Changing a nanobody against a MarR family protein

The target is a MarR family protein: MADLPAPDAAICPPAPNIGLMGYERVTTEMGKAVPGITAEQIQTFIAVVRSGRCSQTEICKITGFTRQATSRHVAKLVLAGLLVQRRDPESGRRRVVRLTALGRLIPATLAKFAGTAAMSG

The starting nanobody is: EVQLVESGGGLVQPGRSLTLSCAASGSNFNLNHVGWYRQAPGKQRELVAAIIRKLILYADSVKGRFTISRDNAKNSIYLQMNSLRPEDTALYYCARADFSDADNLYWGQGTQVTVSS

In silico complex, binder last:
């Protein structure tokens, strides 16, 4: 029976309470801004945070969600006032998604909770 | 069109408290997305506190000292500022975002807060 190697002591088990608290905190805080927000919608928001300005196609590549699901998630976040979708004035055919002034207020807290929990696991 | 009028600024000694008020008037607006920003001389305007529906956010420099609140019945937004420091000296602006155009912020004229001995 082949076991996975144990390369070093750097492999730490997850810290379940810290990781769970991080996910619960992100969901709770986003829910205050966007009632009924789903995990896929949070992931969609985070993809825009990390990319800055991106098309829905780029969001699909980052998240792995379908084009139809991505369109619905972006629309929800636009309606919530966190994202804006505009035509690229230089392209005319490309639509880009970016954070609004309000959307830019949230991401540092979200990134810390999501990044810290993932790195700890 | 919506007008925002700030009041309550003034000169105070370090360690004291001050309450800023912002009265919103006009038609077809809500206060779901509101905030307080400040601008010190020679610096960029920076966030102090914001409300996004029920989410409340504070700049790190004011956490634990300032409290933002909203009274929808009075169309008013407040900033309670405790334990004031000279670094809080700035022109304070009330801001709101329209539901249909949250990329644009609407500002008042500002109220000056000066914290000095």
């Amino acid at each position: 029976m082949a076991d996975l190697p144990a390369p070093d002591a750097a492999i730490c088990p997850p810290a379940p309470n810290i990781g769970l608290m991080g996910y619960e905190r992100v969901t709770t805080e986003m829910g205050k801004a966007v009632p009924g927000i789903t995990a896929e919608q949070i992931q969609t928001f985070i993809a825009v945070v990390r990319s800055g300005r991106c098309s829905q196609t780029e969001i699909c590549k980052i998240t792995g969600f379908t084009r139809q699901a991505t369109s619905r998630h972006v629309a929800k976040l636009v309606l919530a006032g966190l994202l804006v979708q505009r035509r690229d004035p230089e392209s005319g055919r490309r639509r880009v998604v970016r954070l609004t002034a309000l959307g830019r207020l949230i991401p540092a807290t979200l990134a810390k909770f999501a990044g810290t929990a993932a790195m700890s696991g | 069109e919506v007008q925002l009028v700030e009041s309550g600024g003034g000169l105070v000694q370090p360690g004291r408290s001050l309450t800023l008020s912002c009265a919103a008037s006009g038609s077809n607006f809500n206060l779901n997305h509101v905030g307080w920003y400040r601008q010190a001389p020679g610096k960029q305007r920076e966030l102090v506190a914001a409300i996004i529906r029920k989410l409340i956010l504070y700049a790190d420099s004011v956490k634990g000292r300032f409290t933002i609140s909203r009274d929808n019945a009075k169309n008013s937004i407040y900033l309670q500022m405790n334990s004031l420091r000279p670094e809080d000296t700035a022109l304070y602006y009330c801001a709101r975002a329209d539901f249909s155009d949250a990329d644009n912020l609407y500002w008042g004229q500002g109220t000056q807060v000066t914290v000095s001995s």

All structures here are computed, so every effect on binding is a prediction rather than a measurement.

1. Q: Binder Leu55 rests against target Glu29, Lys32, Ala33 and Ile106, and binder Phe99 against target Leu79. Do Leu55 to Lys and Phe99 to Val together leave predicted binding better or worse? A: Far worse. The mutant cannot be placed reliably. A charge may suit Leu55's partly nonpolar site poorly, but neither change is isolated.

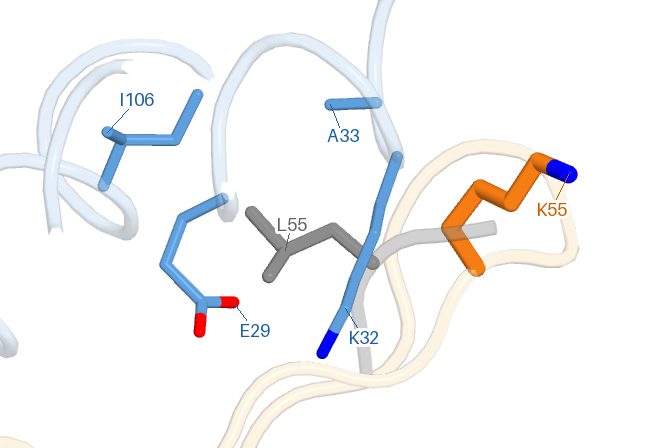
Leu55 to Lys near target Glu29, Lys32 and Ile106, with the old side chain gray, the new orange and the target blue. These views use one predicted model apiece and draw its polar contacts as dashes; the text follows the consensus of the predictions, so the two can differ.

2. Q: Binder Asp103 touches target Val84 and forms salt bridges with target Arg86 and Arg98. What does Asp103 to His do to predicted affinity? A: Lowers it sharply. No dependable complex emerges, probably because histidine lacks the negative charge that complements those arginines.

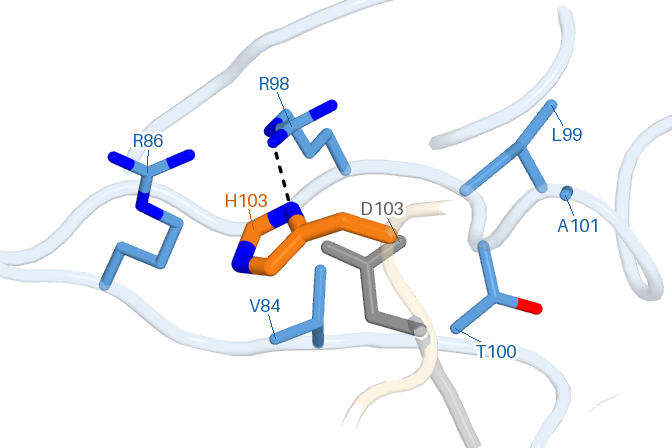
Asp103 to His near target Val84, Arg86 and Arg98.

3. Q: Is the Asp103 to Arg mutant, which replaces the same salt-bridging residue, predicted to bind worse than the start? A: Yes, far worse. Its placement is uncertain, and the target's arginines would likely repel the new positive charge.

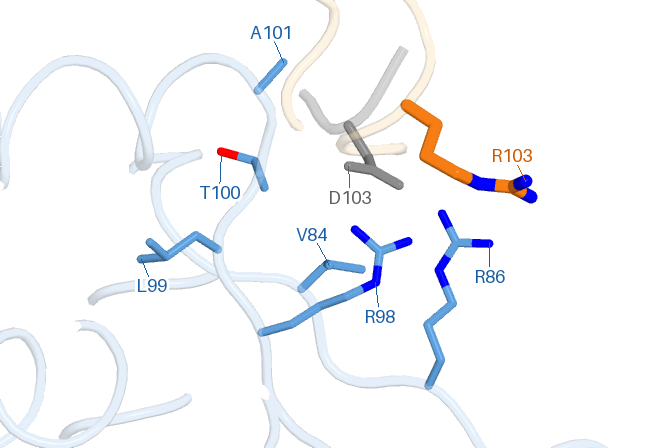
Asp103 to Arg, overlaid on the earlier pose, near target Arg86 and Arg98.

4. Q: Binder Phe99 lies against target Leu79. Evaluate Phe99 to Ile: better binder, worse or equivalent? A: Better, by prediction, and the change is carried forward. Ile99 only grazes target Leu79 and Ala80, while binder Ala102 gains contact with target Thr100. The smaller side chain may let the CDR3 loop settle differently.

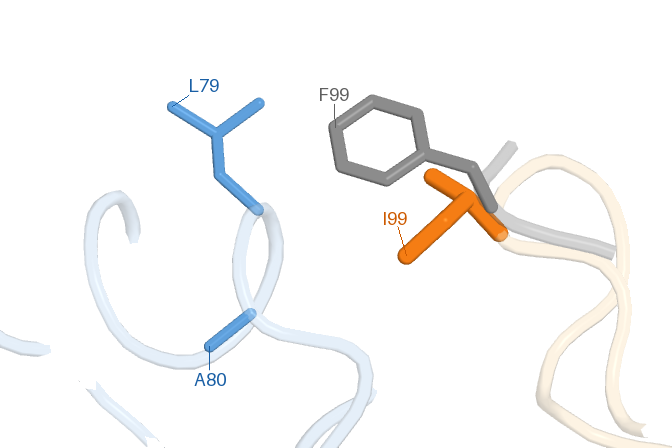
Phe99 to Ile near target Leu79 and Ala80.

5. Q: Binder His33, in CDR1, touches target Leu102. Would you call His33 to Arg a gain or a loss? A: A predicted loss. Arg33 keeps that contact, touches target Gly81 and hydrogen-bonds to the backbone of target Leu79, while binder Leu57 reaches target Ile106. These added contacts do not explain the decline.

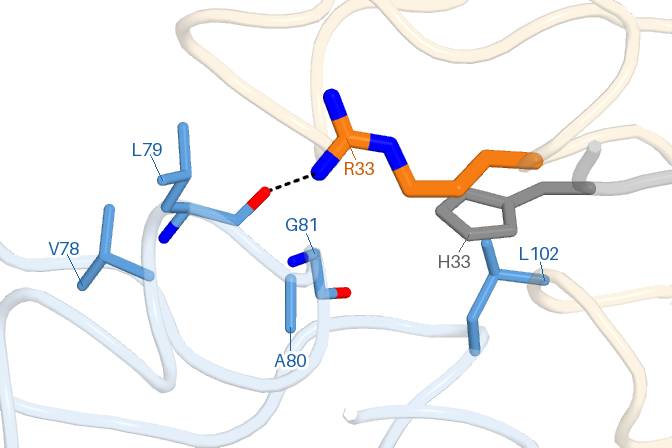
His33 to Arg near target Leu79, Gly81 and Leu102.

6. Q: In the best design so far, binder Asp103 pairs with target Arg98, and binder Leu105 touches target Ala101. Do Asp103 to Met and Leu105 to Met leave modelled binding better or worse? A: Far worse. Met103 meets target Leu4, Val84 and Thr100, Met105 still touches target Ala101, and binder Ala102 leaves target Gly81. Nonpolar contact apparently cannot replace the salt bridge, though either change could contribute.

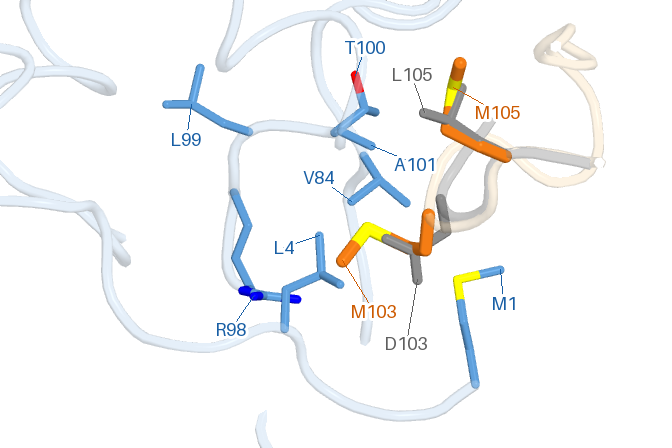
Asp103 to Met and Leu105 to Met near target Val84, Arg98 and Ala101, with the old binder overlaid on the new pose.

7. Q: In CDR2, binder Ile52 contacts target Ala33, Leu102 and Ile106, and binder Arg53 contacts target Ala33 and Pro35. What do Ile52 to Leu and Arg53 to Gly do to computed affinity? A: Lower it greatly. No reliable binding arrangement appears. Altered branching, the missing arginine side chain or a floppier loop could be responsible.

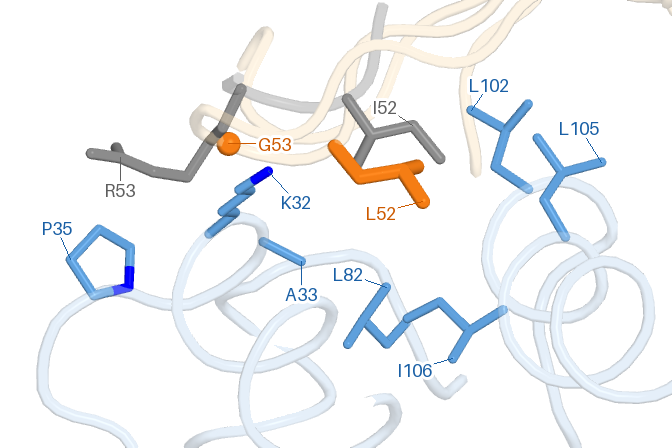
Ile52 to Leu and Arg53 to Gly near target Ala33, Pro35 and Leu102.

8. Q: Binder Ala102 sits against target Gly81 and Thr100. Is the Ala102 to Pro mutant expected to bind worse? A: No, it is about equivalent, and alanine stays. Proline keeps the same contacts, though binder Leu105 loses target Ala101. The loop seems to tolerate the rigid ring without profiting from it.

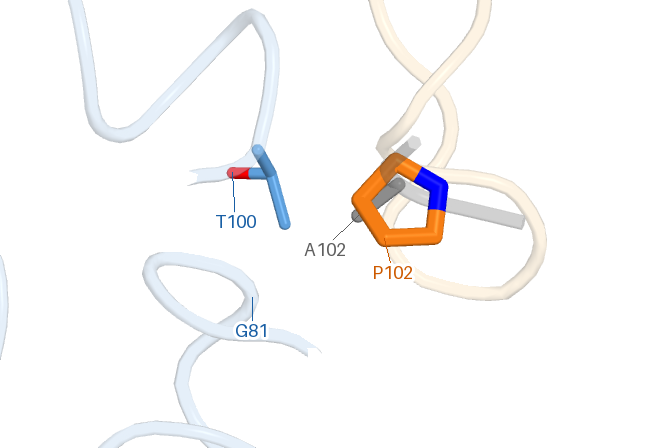
Ala102 to Pro near target Gly81 and Thr100.

9. Q: Binder Ile52 nestles among target Ala33, Leu102 and Ile106. Evaluate Ile52 to Lys: better, worse or equivalent? A: A far worse predicted binder, with no trustworthy placement. Burying a charge among these nonpolar side chains is probably costly.

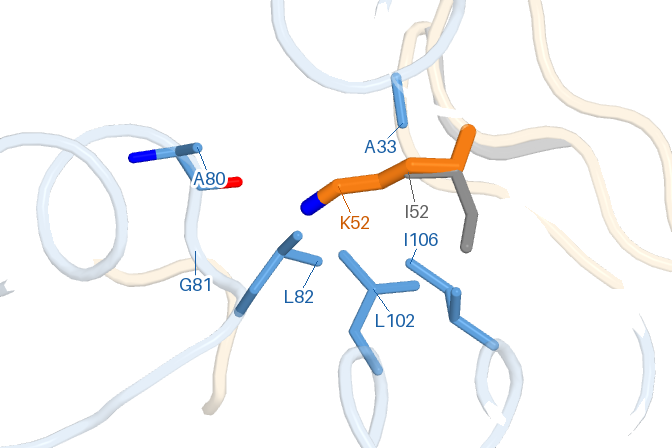
Ile52 to Lys, overlaid on the earlier pose, near target Ala33, Leu102 and Ile106.

10. Q: Binder Ile52 occupies that same patch, and binder Ala102 touches target Gly81 and Thr100. Is Ile52 to Met with Ala102 to Ser a gain or a loss? A: A large predicted loss, leaving the contacts uncertain. Methionine is also nonpolar, so isoleucine's shape may matter, but the serine could share the blame.

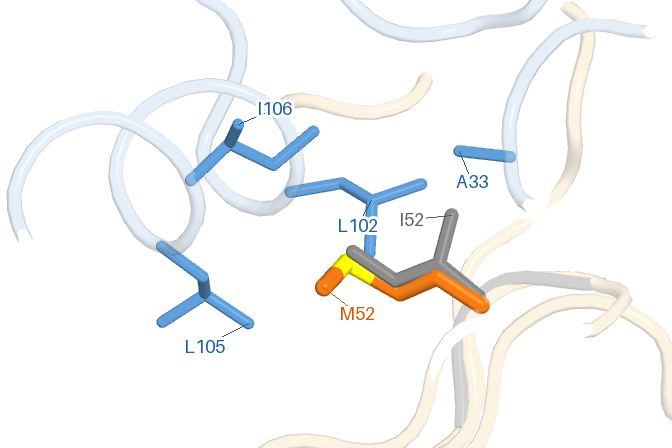
Ile52 to Met, overlaid on the earlier pose, near target Ala33, Leu102 and Ile106.

11. Q: Binder Ala50 just brushes target Leu105, and binder Asp103 pairs with target Arg98. Do Ala50 to Trp and Asp103 to Leu leave predicted binding better or worse? A: Far worse. No convincing complex results. Leucine cannot form the salt bridge, and tryptophan may crowd the interface.

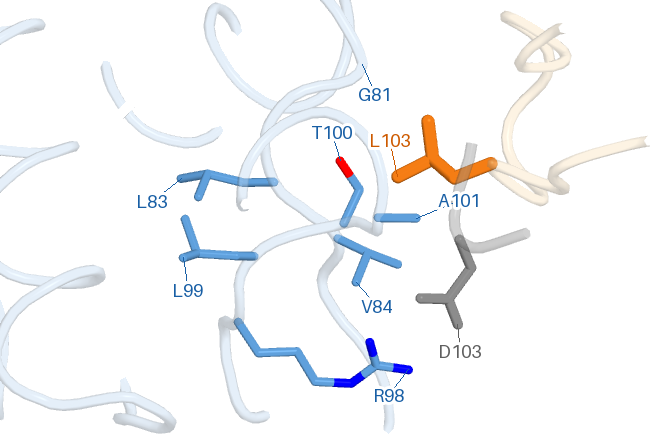
Asp103 to Leu, overlaid on the earlier pose, near target Val84 and Arg98.

12. Q: Binder His33 touches target Leu102, while binder Ala97 has no consistent target contact. What do His33 to Arg and Ala97 to Gln do to predicted affinity? A: Raise it greatly, and both are carried forward. Arg33 hydrogen-bonds to the backbone of target Leu79 and touches target Gly81. Gln97 hydrogen-bonds to target Thr100 and the backbone of target Gly81, and rests on target Leu102. Binder Leu47, Leu57 and Asp103 gain target Leu102, Ile106 and Val84 respectively, while binder Ile52 loses target Ile106 and binder Ala102 loses target Gly81. Since Arg33 alone is a loss, glutamine makes the difference, probably by reaching polar groups that alanine cannot. Whether it needs Arg33 is untested.

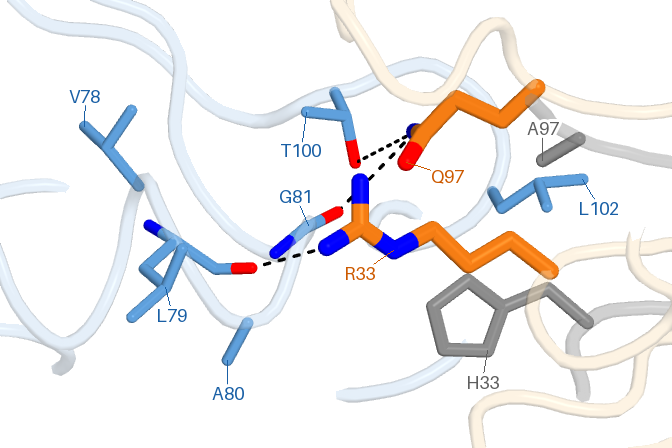
His33 to Arg and Ala97 to Gln near target Leu79, Gly81, Thr100 and Leu102.

13. Q: Binder Leu55 contacts target Glu29, Lys32, Ala33 and Ile106, and binder Leu105 skims target Ala101. Is Leu55 to Phe with Leu105 to Phe predicted to bind worse than the best design so far? A: Yes, worse. Phe55 adds target Thr109, and Phe105 lies on target Ala101 and Leu102. However, binder Gln97 loses its bond to target Thr100, and binder Leu47 and Leu57 lose their recent gains. The larger rings may displace their neighbours.

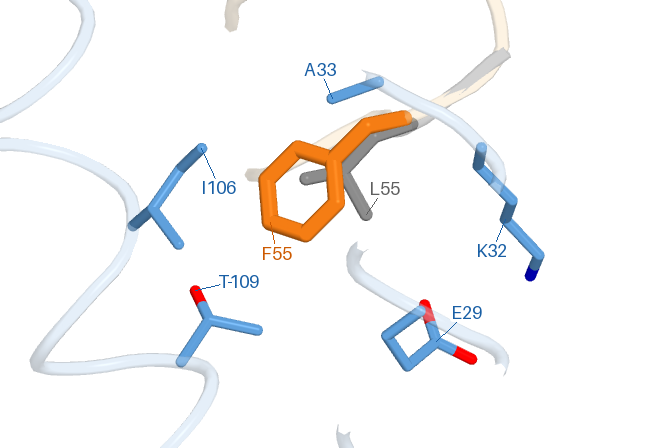
Leu55 to Phe near target Lys32, Ile106 and Thr109, with the old binder overlaid on the new pose.

14. Q: Binder Ile52 now contacts target Ala33, Leu82 and Leu102, and binder Tyr58 grazes target Leu105. Evaluate Ile52 to Trp with Tyr58 to Leu: better, worse or equivalent? A: A far worse predicted binder. Trp52 adds target Val34 and Ile106 and hydrogen-bonds to the backbone of target Ala80. Leu58 makes no lasting contact, and binder Leu55 loses target Ile106. Tryptophan may be too bulky here, though its effect is not isolated.

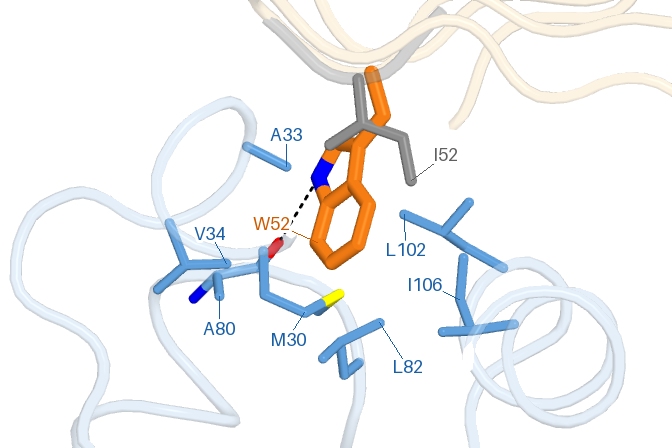
Ile52 to Trp near target Val34, Ala80 and Leu82, with the old binder overlaid on the new pose.

15. Q: Binder Arg53 now hydrogen-bonds to the backbone of target Gly31 and Lys32 and touches target Ala33 and Pro35. Would you call Arg53 to Leu a gain or a loss? A: A large predicted loss, with no dependable placement. Arginine probably suits the exposed carbonyls at this helix end, to which leucine's side chain cannot donate hydrogen bonds.

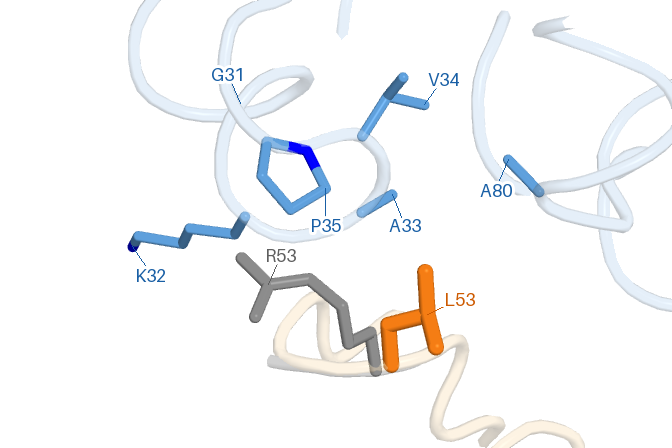
Arg53 to Leu, overlaid on the earlier pose, near target Gly31, Lys32 and Pro35.

16. Q: Binder Arg53 holds that helix end, while binder Ile99 now lacks a steady partner. Do Arg53 to Gly and Ile99 to Thr leave modelled binding better or worse? A: Worse. Gly53 scarcely reaches target Lys32 and Ala33, and Thr99 remains unengaged. Binder Arg33 and Gln97 lose their bonds to target Leu79 and Thr100 respectively. Losing Arg53 is a plausible cause, though the contacts do not explain why this mutant suffers less than the leucine one.

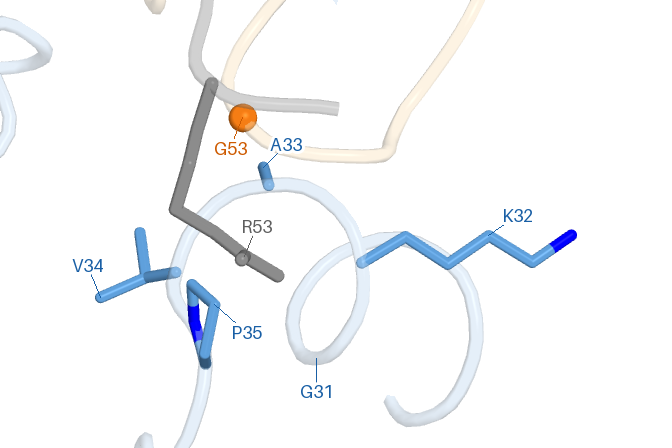
Arg53 to Gly near target Lys32, Ala33 and Pro35.

17. Q: Binder Gln97 engages target Gly81, Thr100 and Leu102, and binder Asp101 forms a salt bridge with target Arg86. What do Gln97 to Val and Asp101 to Asn do to expected affinity? A: Lower it steeply. The complex cannot be modelled with confidence. Valine lacks glutamine's hydrogen-bonding amide and asparagine lacks aspartate's charge, so either could matter.

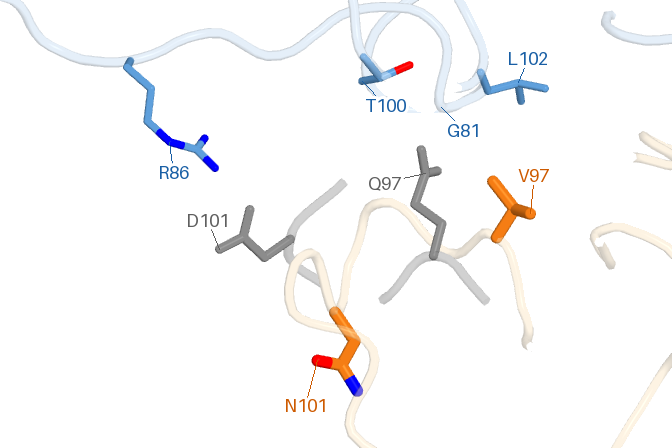
Gln97 to Val and Asp101 to Asn near target Gly81, Arg86 and Thr100.

18. Q: Binder Asp101 pairs with target Arg86. Is the Asp101 to Glu mutant predicted to bind worse? A: No, it is about equivalent, and aspartate stays. Glu101 finds no consistent partner, and binder Gln97 loses its bond to target Thr100, suggesting that neither that bond nor this salt bridge is essential.

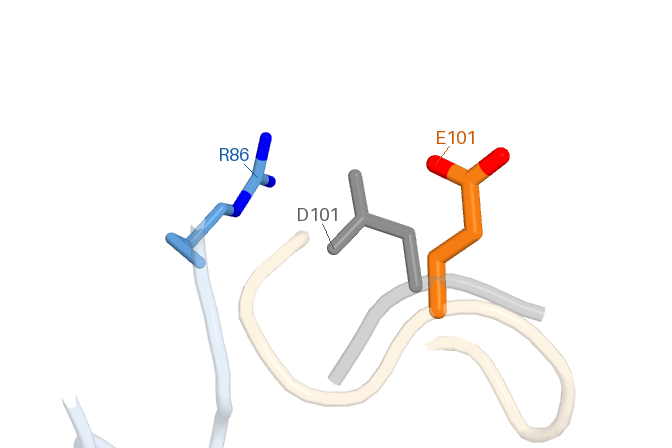
Asp101 to Glu near target Arg86.

The best design overall is mutant 12, which combines His33 to Arg, Ala97 to Gln and Phe99 to Ile. It is predicted to bind far better than the start, with moderate confidence in its interface.

Its sequence is: EVQLVESGGGLVQPGRSLTLSCAASGSNFNLNRVGWYRQAPGKQRELVAAIIRKLILYADSVKGRFTISRDNAKNSIYLQMNSLRPEDTALYYCARQDISDADNLYWGQGTQVTVSS

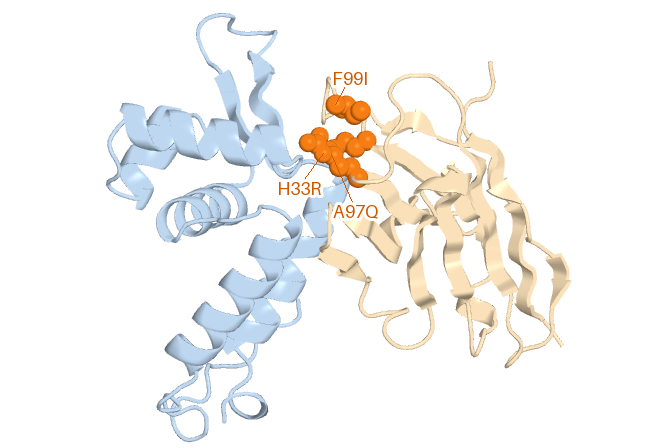
The final complex, with the target pale blue, the binder pale orange and the changed side chains as orange spheres.

The predictions favor a binder that covers the target's nonpolar patch around Ala33, Leu82, Leu102 and Ile106 with medium-sized aliphatic side chains: Ile52 and Leu55, alongside the unvaried Leu47 and Leu57. Around it, they favor long hydrogen-bond donors that reach the target's backbone, namely binder Arg53 and Gln97, the latter accompanied by Arg33. They also favor a negative charge at binder position 103, facing target Arg86 and Arg98, and isoleucine over phenylalanine at binder position 99. Binder positions 101 and 102 tolerate glutamate and proline respectively.

The predictions disfavor replacing binder Ile52, Arg53 or Asp103, and mutants that bring lysine or large rings to the nonpolar patch also fare poorly. Extra contacts alone do not ensure better predicted binding.